Tuning a minibinder against a phage tail assembly chaperone-like protein

The target is a phage tail assembly chaperone-like domain-containing protein from Marinobacter sp.

Target sequence: MARTRMENGVEIELTAAEEAARDAEEEAWLAGTLSRAWKKVRDIRDDLLALSDWTQLLDVPLKTTELGKWKAYRQKLRNLPQDFTDPKDVVWFASPSGHLPPEAKE

Starting binder sequence: SKEEIREKIKEITREVIKEYKEKIEKAGEEEQRKLVYKILSALMIRSFKEMPDEAETVKELLEDAFLEVLEEVELDENIKEKLAERMKVVMQ

Here is the predicted structure of the unmutated complex.
């Protein structure tokens, strides 16, 4: 069923050109929305990587098992963009010390 | 000594906060979140790098020294609360 618009209080059907223009606008808006959502995910992921960088310093007093947990956590963070197709499906996970970003509680 | 290490952590904390103060106080909510994480990261990295032979003691003292500095510095109270909240969880 063709979409419509109001003109002088009368509802009229969109032309094919108007339909194509509306479709292009919707596609551009959705692409921008997806891009912004992925940027937010990557920004949070990068912040969490930065916050855990101290665990990778040579002299930090972490036992082998604890360091292994931090390396696994950091690898899961690096894999996030590949592990989820839709940024809305991203499920955040706690660090070995129990830290979750505020966005995980929203 | 533990006292000397604690004071050095406090000095590093003051330097890091000073470096970010103007930026974080002007930032909107989302950028503030990023800057909070950057401040904590910078503090932890610098503390361990400057005192590599004292890493166990640094890990022990870092949180309390940081929180003491927050009580004394000039910084927006909302930002102090965000910093304190995240520091308490990060190092556990």
């Amino acid at each position: 069923m063709a979409r419509t618009r109001m003109e002088n209080g009368v509802e009229i059907e969109l032309t094919a050109a108007e339909e194509a223009a509306r479709d292009a606008e919707e596609e551009a808006w959705l692409a921008g929305t997806l891009s912004r959502a992925w940027k937010k995910v990557r920004d949070i992921r990068d912040d969490l990587l930065a916050l855990s960088d101290w665990t990778q310093l040579l002299d930090v007093p972490l036992k082998t098992t604890e360091l292994g947990k931090w390396k696994a956590y950091r690898q899961k963070l690096r894999n996030l963009p590949q592990d989820f197709t839709d940024p809305k499906d991203v499920v955040w996970f706690a660090s070995p010390s129990g830290h979750l970003p505020p966005e995980a509680k929203e | 000594s533990k006292e000397e290490i604690r004071e050095k952590i406090k000095e590093i904390t003051r330097e890091v906060i000073k470096e970010y103060k103007e930026k974080i106080e002007k930032a909107g909510e989302e950028e503030q979140r990023k800057l909070v994480y950057k401040i904590l990261s910078a503090l932890m990295i610098r503390s361990f790098k400057e005192m590599p032979d004292e890493a166990e003691t640094v890990k022990e003292l870092l949180e309390d020294a940081f929180l003491e500095v927050l009580e004394e510095v000039e910084l927006d109270e909302n930002i102090k609360e965000k910093l304190a909240e995240r520091m308490k969880v990060v190092m556990q």

All structures and outcomes here are computed predictions, and none has been tested in an experiment.

The first mutant of the binder, Glu56Tyr/Val90Met, scores below the starting design. It puts an aromatic ring in the third helix and a longer hydrophobic side chain near the C-terminus. The calculation cannot place either version reliably on the target, so contacts offer no explanation, and the starting design remains the baseline.

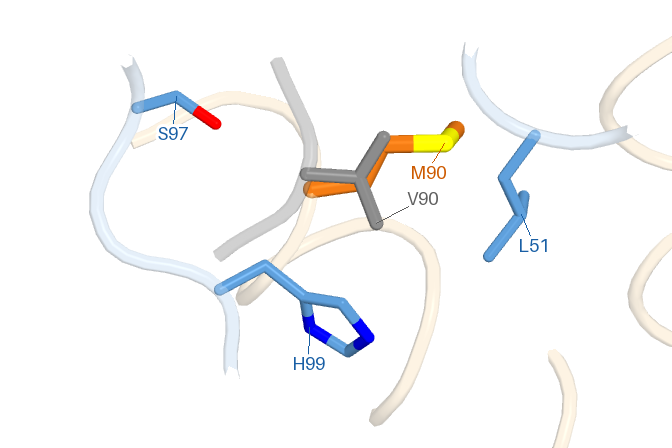
Val90Met near target Leu51, Ser97 and His99, with the old side chain in gray, the new one in orange and target residues in blue. Throughout, dashed lines are the polar contacts of just the one model drawn; a bond that most other predictions lack is treated as absent in the text.

Tyr37His/Glu56Tyr is disfavored by the calculation. The same tyrosine at 56 now comes with a smaller, more polar ring in the second helix. The binder's position is still uncertain, and neither mutation can be judged separately.

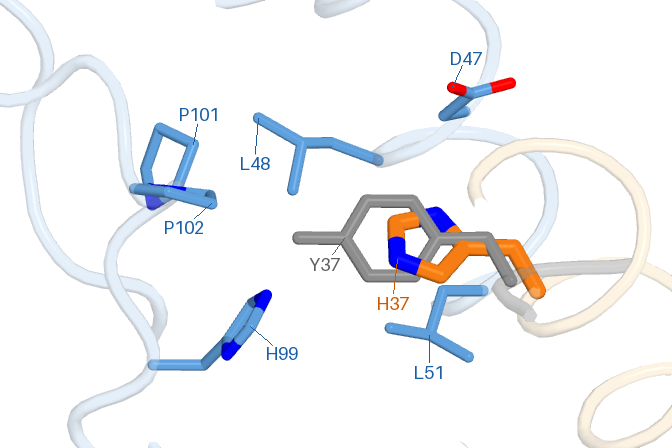
Tyr37His with target Asp47, Leu48, Leu51, His99, Pro101 and Pro102.

For Ile45Phe/Ala55Val, the predicted effect is negative. Both mutations add hydrophobic bulk, in the second and third helices respectively, but no dependable binding arrangement emerges.

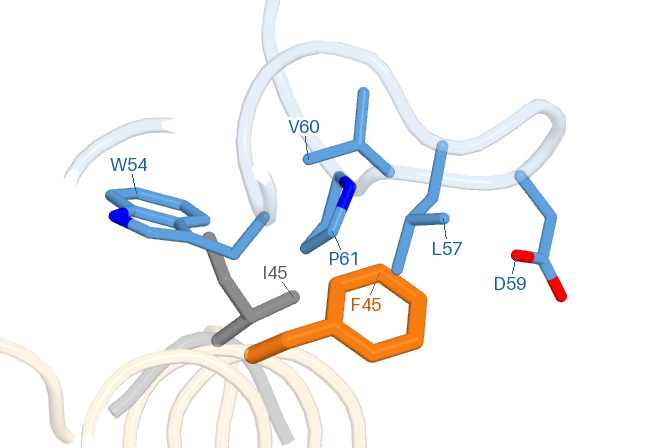
Ile45Phe with target Trp54, Leu57, Asp59, Val60 and Pro61, the old binder overlaid on the new pose.

With Lys59Tyr/Gln92Arg, predicted binding is improved, and the binder now takes up a well-defined position. Tyr59, in the third helix, rests against the target's Trp54 and Pro61, while Arg92 at the C-terminus only grazes target Ser97. An aromatic ring suits tryptophan and proline better than a flexible, charged lysine does, so Tyr59 is the likelier contributor, although the two mutations are not tried apart. Both go into the new baseline.

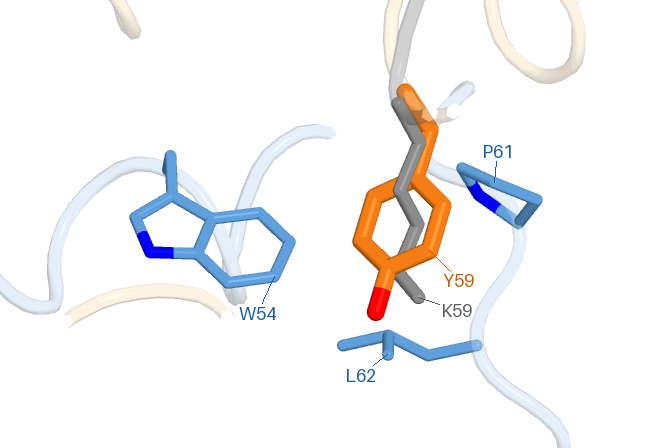
Lys59Tyr with target Trp54, Pro61 and Leu62.

Tyr37Gln scores far below this baseline. The binder's Tyr37 lies against target Asp47, Leu51 and His99, and with glutamine in its place the model can no longer settle on how the proteins meet. Glutamine can form hydrogen bonds but lacks a broad, rigid ring, which this patch seems to need.

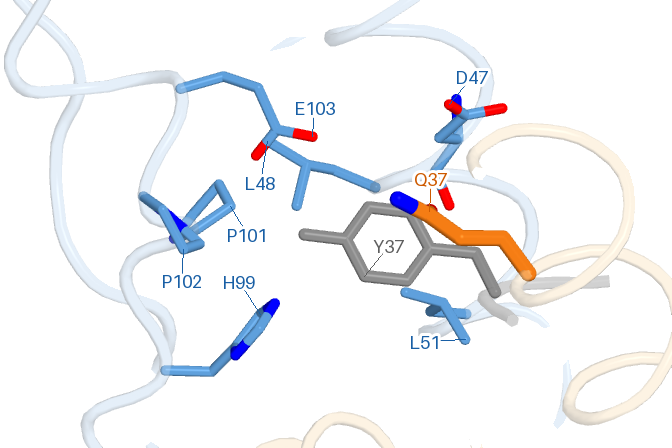
Tyr37Gln with target Asp47, Leu48, Leu51, His99, Pro101, Pro102 and Glu103.

Leu40Met/Arg92Met is predicted to be harmful. In the baseline, Leu40 of the second helix only brushes target Leu51, and Arg92 is just as lightly engaged with Ser97. Yet the two methionines leave the whole placement in doubt, a result that such slight contacts do not account for.

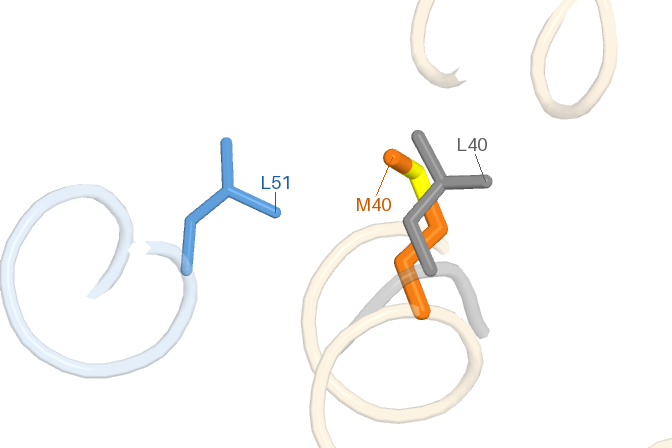
Leu40Met beside target Leu51.

Ile45His reduces predicted binding. The binder's Ile45 nestles against target Asp53, Trp54 and Leu57, whereas the histidine version has no reliable docked position. A polar ring is probably a poor substitute for a branched hydrocarbon next to tryptophan and leucine.

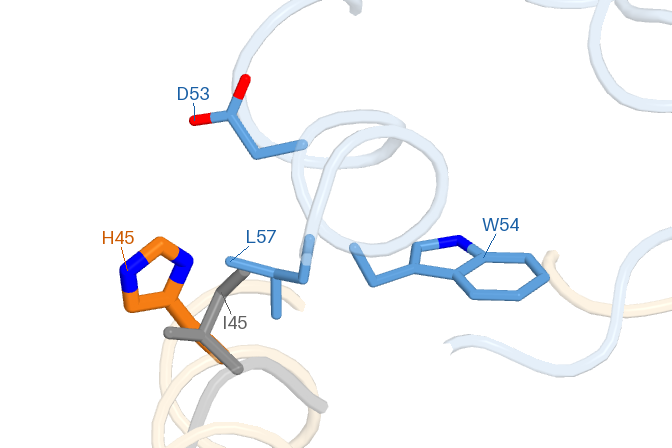
Ile45His with target Asp53, Trp54 and Leu57.

Glu30Ile/Arg33Tyr leaves predicted binding essentially unchanged. At the start of the second helix, Glu30 has a faint contact with target Lys40, and Ile30 has no consistent partner. Arg33 forms salt bridges with target Asp47 and Glu103 and leans on Pro102 and Glu103, while Tyr33 keeps only the Pro102 contact. Salt bridges at an exposed edge often contribute little because water competes for the charges, which may be why losing them costs so little here. The baseline keeps Glu30 and Arg33.

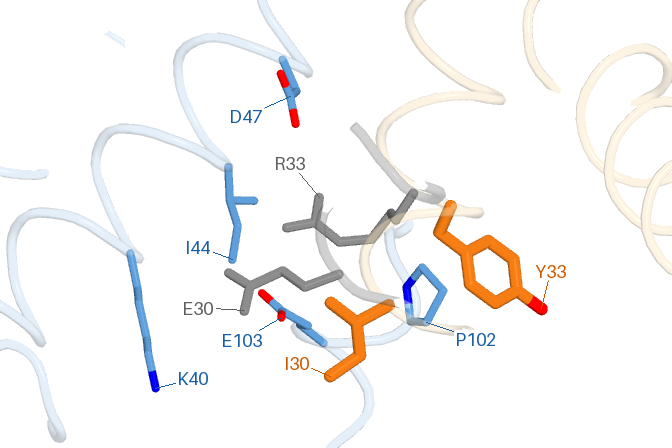
Arg33Tyr and Glu30Ile with target Lys40, Ile44, Asp47, Pro102 and Glu103.

The calculation strongly disfavors Tyr37Phe. Only a hydroxyl group is removed, yet the arrangement that holds Tyr37 against target Asp47, Leu51 and His99 is no longer predicted with confidence. Glutamine offers polarity without the ring, and phenylalanine the ring without polarity. Together they suggest that this partly polar patch calls for both.

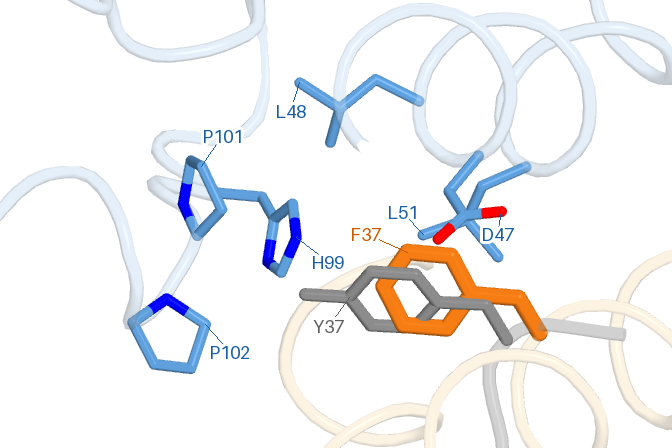
Tyr37Phe with target Asp47, Leu48, Leu51, His99, Pro101 and Pro102.

Met44Leu/Met91Gln scores below the baseline. Met44 in the second helix and Met91 in the tail both touch target Trp54, as do their replacements. The binder even gains contacts, from Glu56 to target Pro61 and from Arg86 to target Pro102, so the pattern of contacts does not explain the drop. Methionine's flexible, nonpolar chain may fit the tryptophan better than branched leucine or polar glutamine, but either mutation could be responsible.

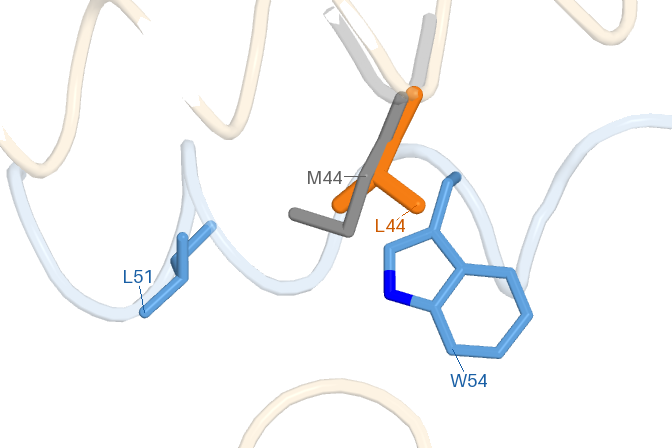
Met44Leu with target Leu51 and Trp54.

Met44Lys has a large negative predicted effect. The methionine's contact with target Trp54 gives way to an uncertain placement of the entire binder. Lysine is similarly long and flexible, so the likely problem is its charge, which is costly to bury against a hydrophobic surface.

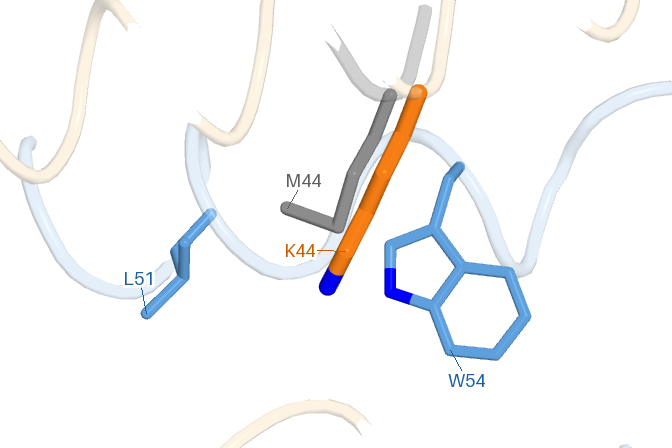
Met44Lys with target Leu51 and Trp54.

Predicted binding is reduced for Ala55Val/Glu56Pro. Ala55 sits against target Asp59, and valine reaches Val60 as well. Glu56 is in marginal contact with target Pro61, and proline only skims Asp59 and Pro61. Farther away, the binder's Arg33 loses its salt bridges to Asp47 and Glu103, and its Ser41 loses a hydrogen bond to the backbone of target Ala50. Valine and proline are both less comfortable in a helix than the residues they replace, so a disturbance in the third helix may be shifting the whole binder.

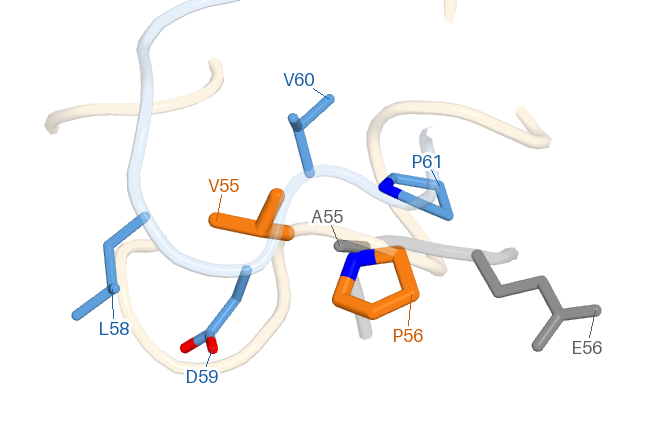
Ala55Val and Glu56Pro with target Leu58, Asp59, Val60 and Pro61.

Ala55Ser/Arg86Leu scores far above the baseline. Ser55 keeps alanine's contact with target Asp59 and adds a hydrogen bond to that residue's backbone. In the fourth helix, Arg86 gives up a hydrogen bond to target His99, and Leu86 instead fits against Leu51 and His99. The binder's Glu56 also settles onto target Pro61, and its Val89 onto Gly98. A small hydroxyl suits an exposed loop backbone, and leucine is a natural partner for another leucine, so both mutations plausibly help. They are carried forward together.

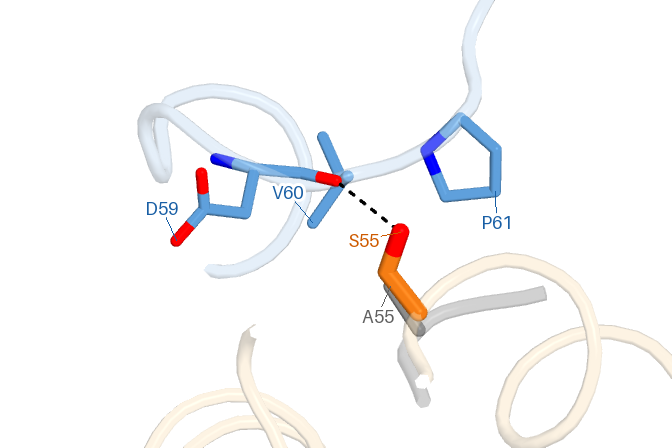
Ala55Ser with target Asp59, Val60 and Pro61.

Glu63Asp is favored by the calculation and joins the baseline. It shortens an acidic side chain in the third helix while keeping the charge. Neither version makes a lasting contact with the target, so the interface gives no direct reason for the gain.

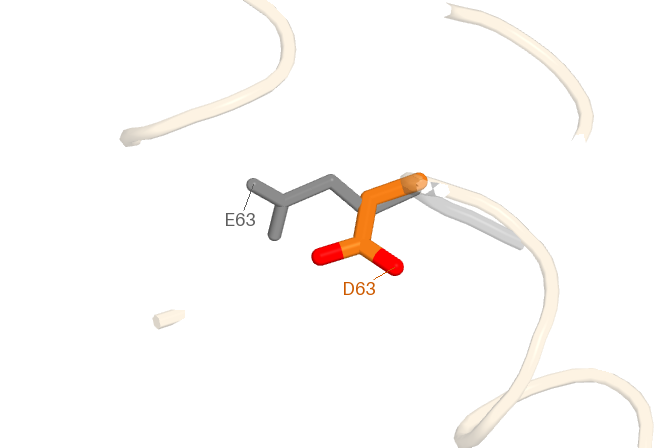
Glu63Asp, with no target residue close enough to be drawn.

For Ala27Gly, the predicted effect is negative. This position lies in the loop before the second helix, and neither residue engages the target. Elsewhere, the binder's Ser41 switches its hydrogen bond from the backbone of target Ala50 to that of Leu51, and Arg33 stops resting against Asp47. Met44 picks up target Leu51, and Arg92 bonds to the backbone of Ser97. Glycine may loosen the loop and let the helix shift, but these mixed changes give no clear cause. Ala27 stays.

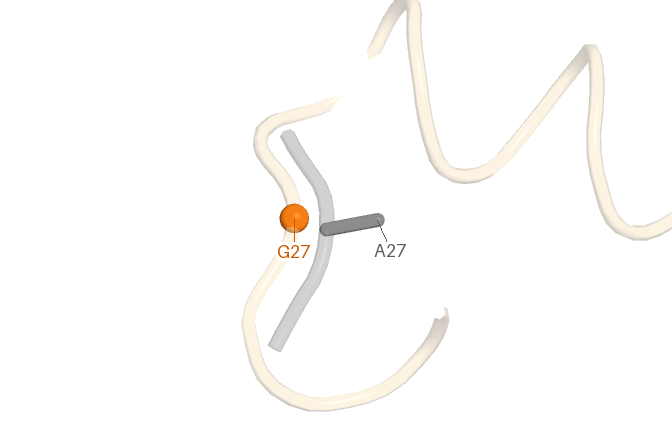
Ala27Gly, with no target residue near enough to show.

Met44Phe/Ser55Ala is predicted to be harmful. Phe44 touches target Trp54 just as methionine does, while Ala55 still meets target Asp59 but cannot make serine's hydrogen bond to its backbone. The binder's Lys49 loses contact with target Leu57, and its Ser41 gains a hydrogen bond to the backbone of Leu51. The result fits a useful role for the Ser55 hydroxyl, although the bulkier ring at 44 could equally be the cause.

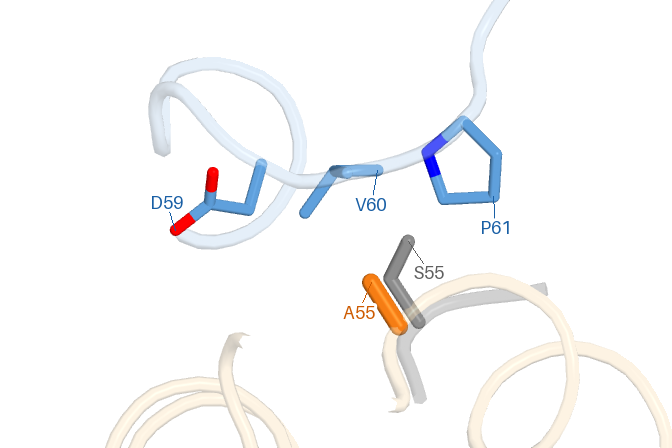
Ser55Ala with target Asp59, Val60 and Pro61.

The best design overall carries Ala55Ser/Lys59Tyr/Glu63Asp/Arg86Leu/Gln92Arg. It scores far above the starting design, and its interface is predicted with confidence.

Final binder sequence: SKEEIREKIKEITREVIKEYKEKIEKAGEEEQRKLVYKILSALMIRSFKEMPDESETVYELLDDAFLEVLEEVELDENIKEKLAELMKVVMR

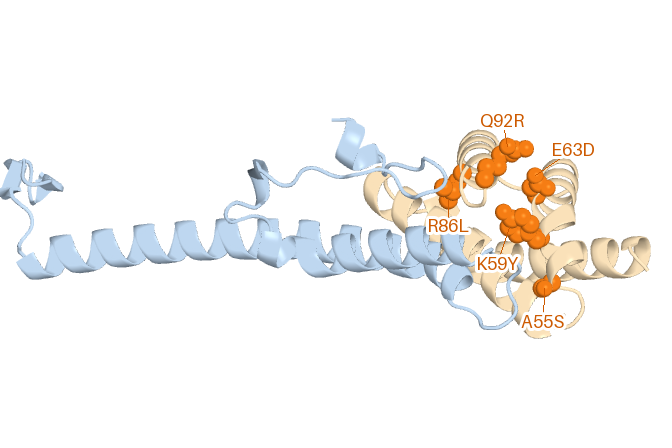
The final complex, with the target in pale blue, the binder in pale orange and the side chains that differ from the start as orange spheres.

The predictions favor a binder that surrounds the target's Trp54 and nearby Leu57, Val60 and Pro61 with hydrophobic and aromatic side chains. Binder Met44, Ile45, Phe48, Tyr59 and Met91 do this job. A charge at 44 or a polar ring at 45 is disfavored, and no mutant that replaces Met44 matches its baseline.

Around target Leu51 and His99, the clearest preference is for tyrosine at binder position 37. In the final model it lies against Asp47, Leu48, Leu51 and His99 and hydrogen bonds to His99, which fits the apparent need for both ring and hydroxyl. Binder Leu86 and Val90 add nonpolar cover over Leu51.

The target's backbone offers further holds. Binder Ser41 and Ser55 hydrogen bond to it at Ala50 and Asp59, while the binder's own backbone at Val89 and Val90 bonds to target Ser97. Positive charges at binder positions 33 and 34 complement the acidic edge formed by target Asp47 and Glu103, though the Arg33 salt bridges appear dispensable in the one pair that replaces it.

Away from the core, the calculations advise against glycine at 27 and the valine and proline pairing at 55 and 56, and they prefer aspartate to glutamate at 63. Above all, they favor keeping Tyr37 intact and keeping the side chains at 44 and 45 nonpolar where they meet the target's Trp54.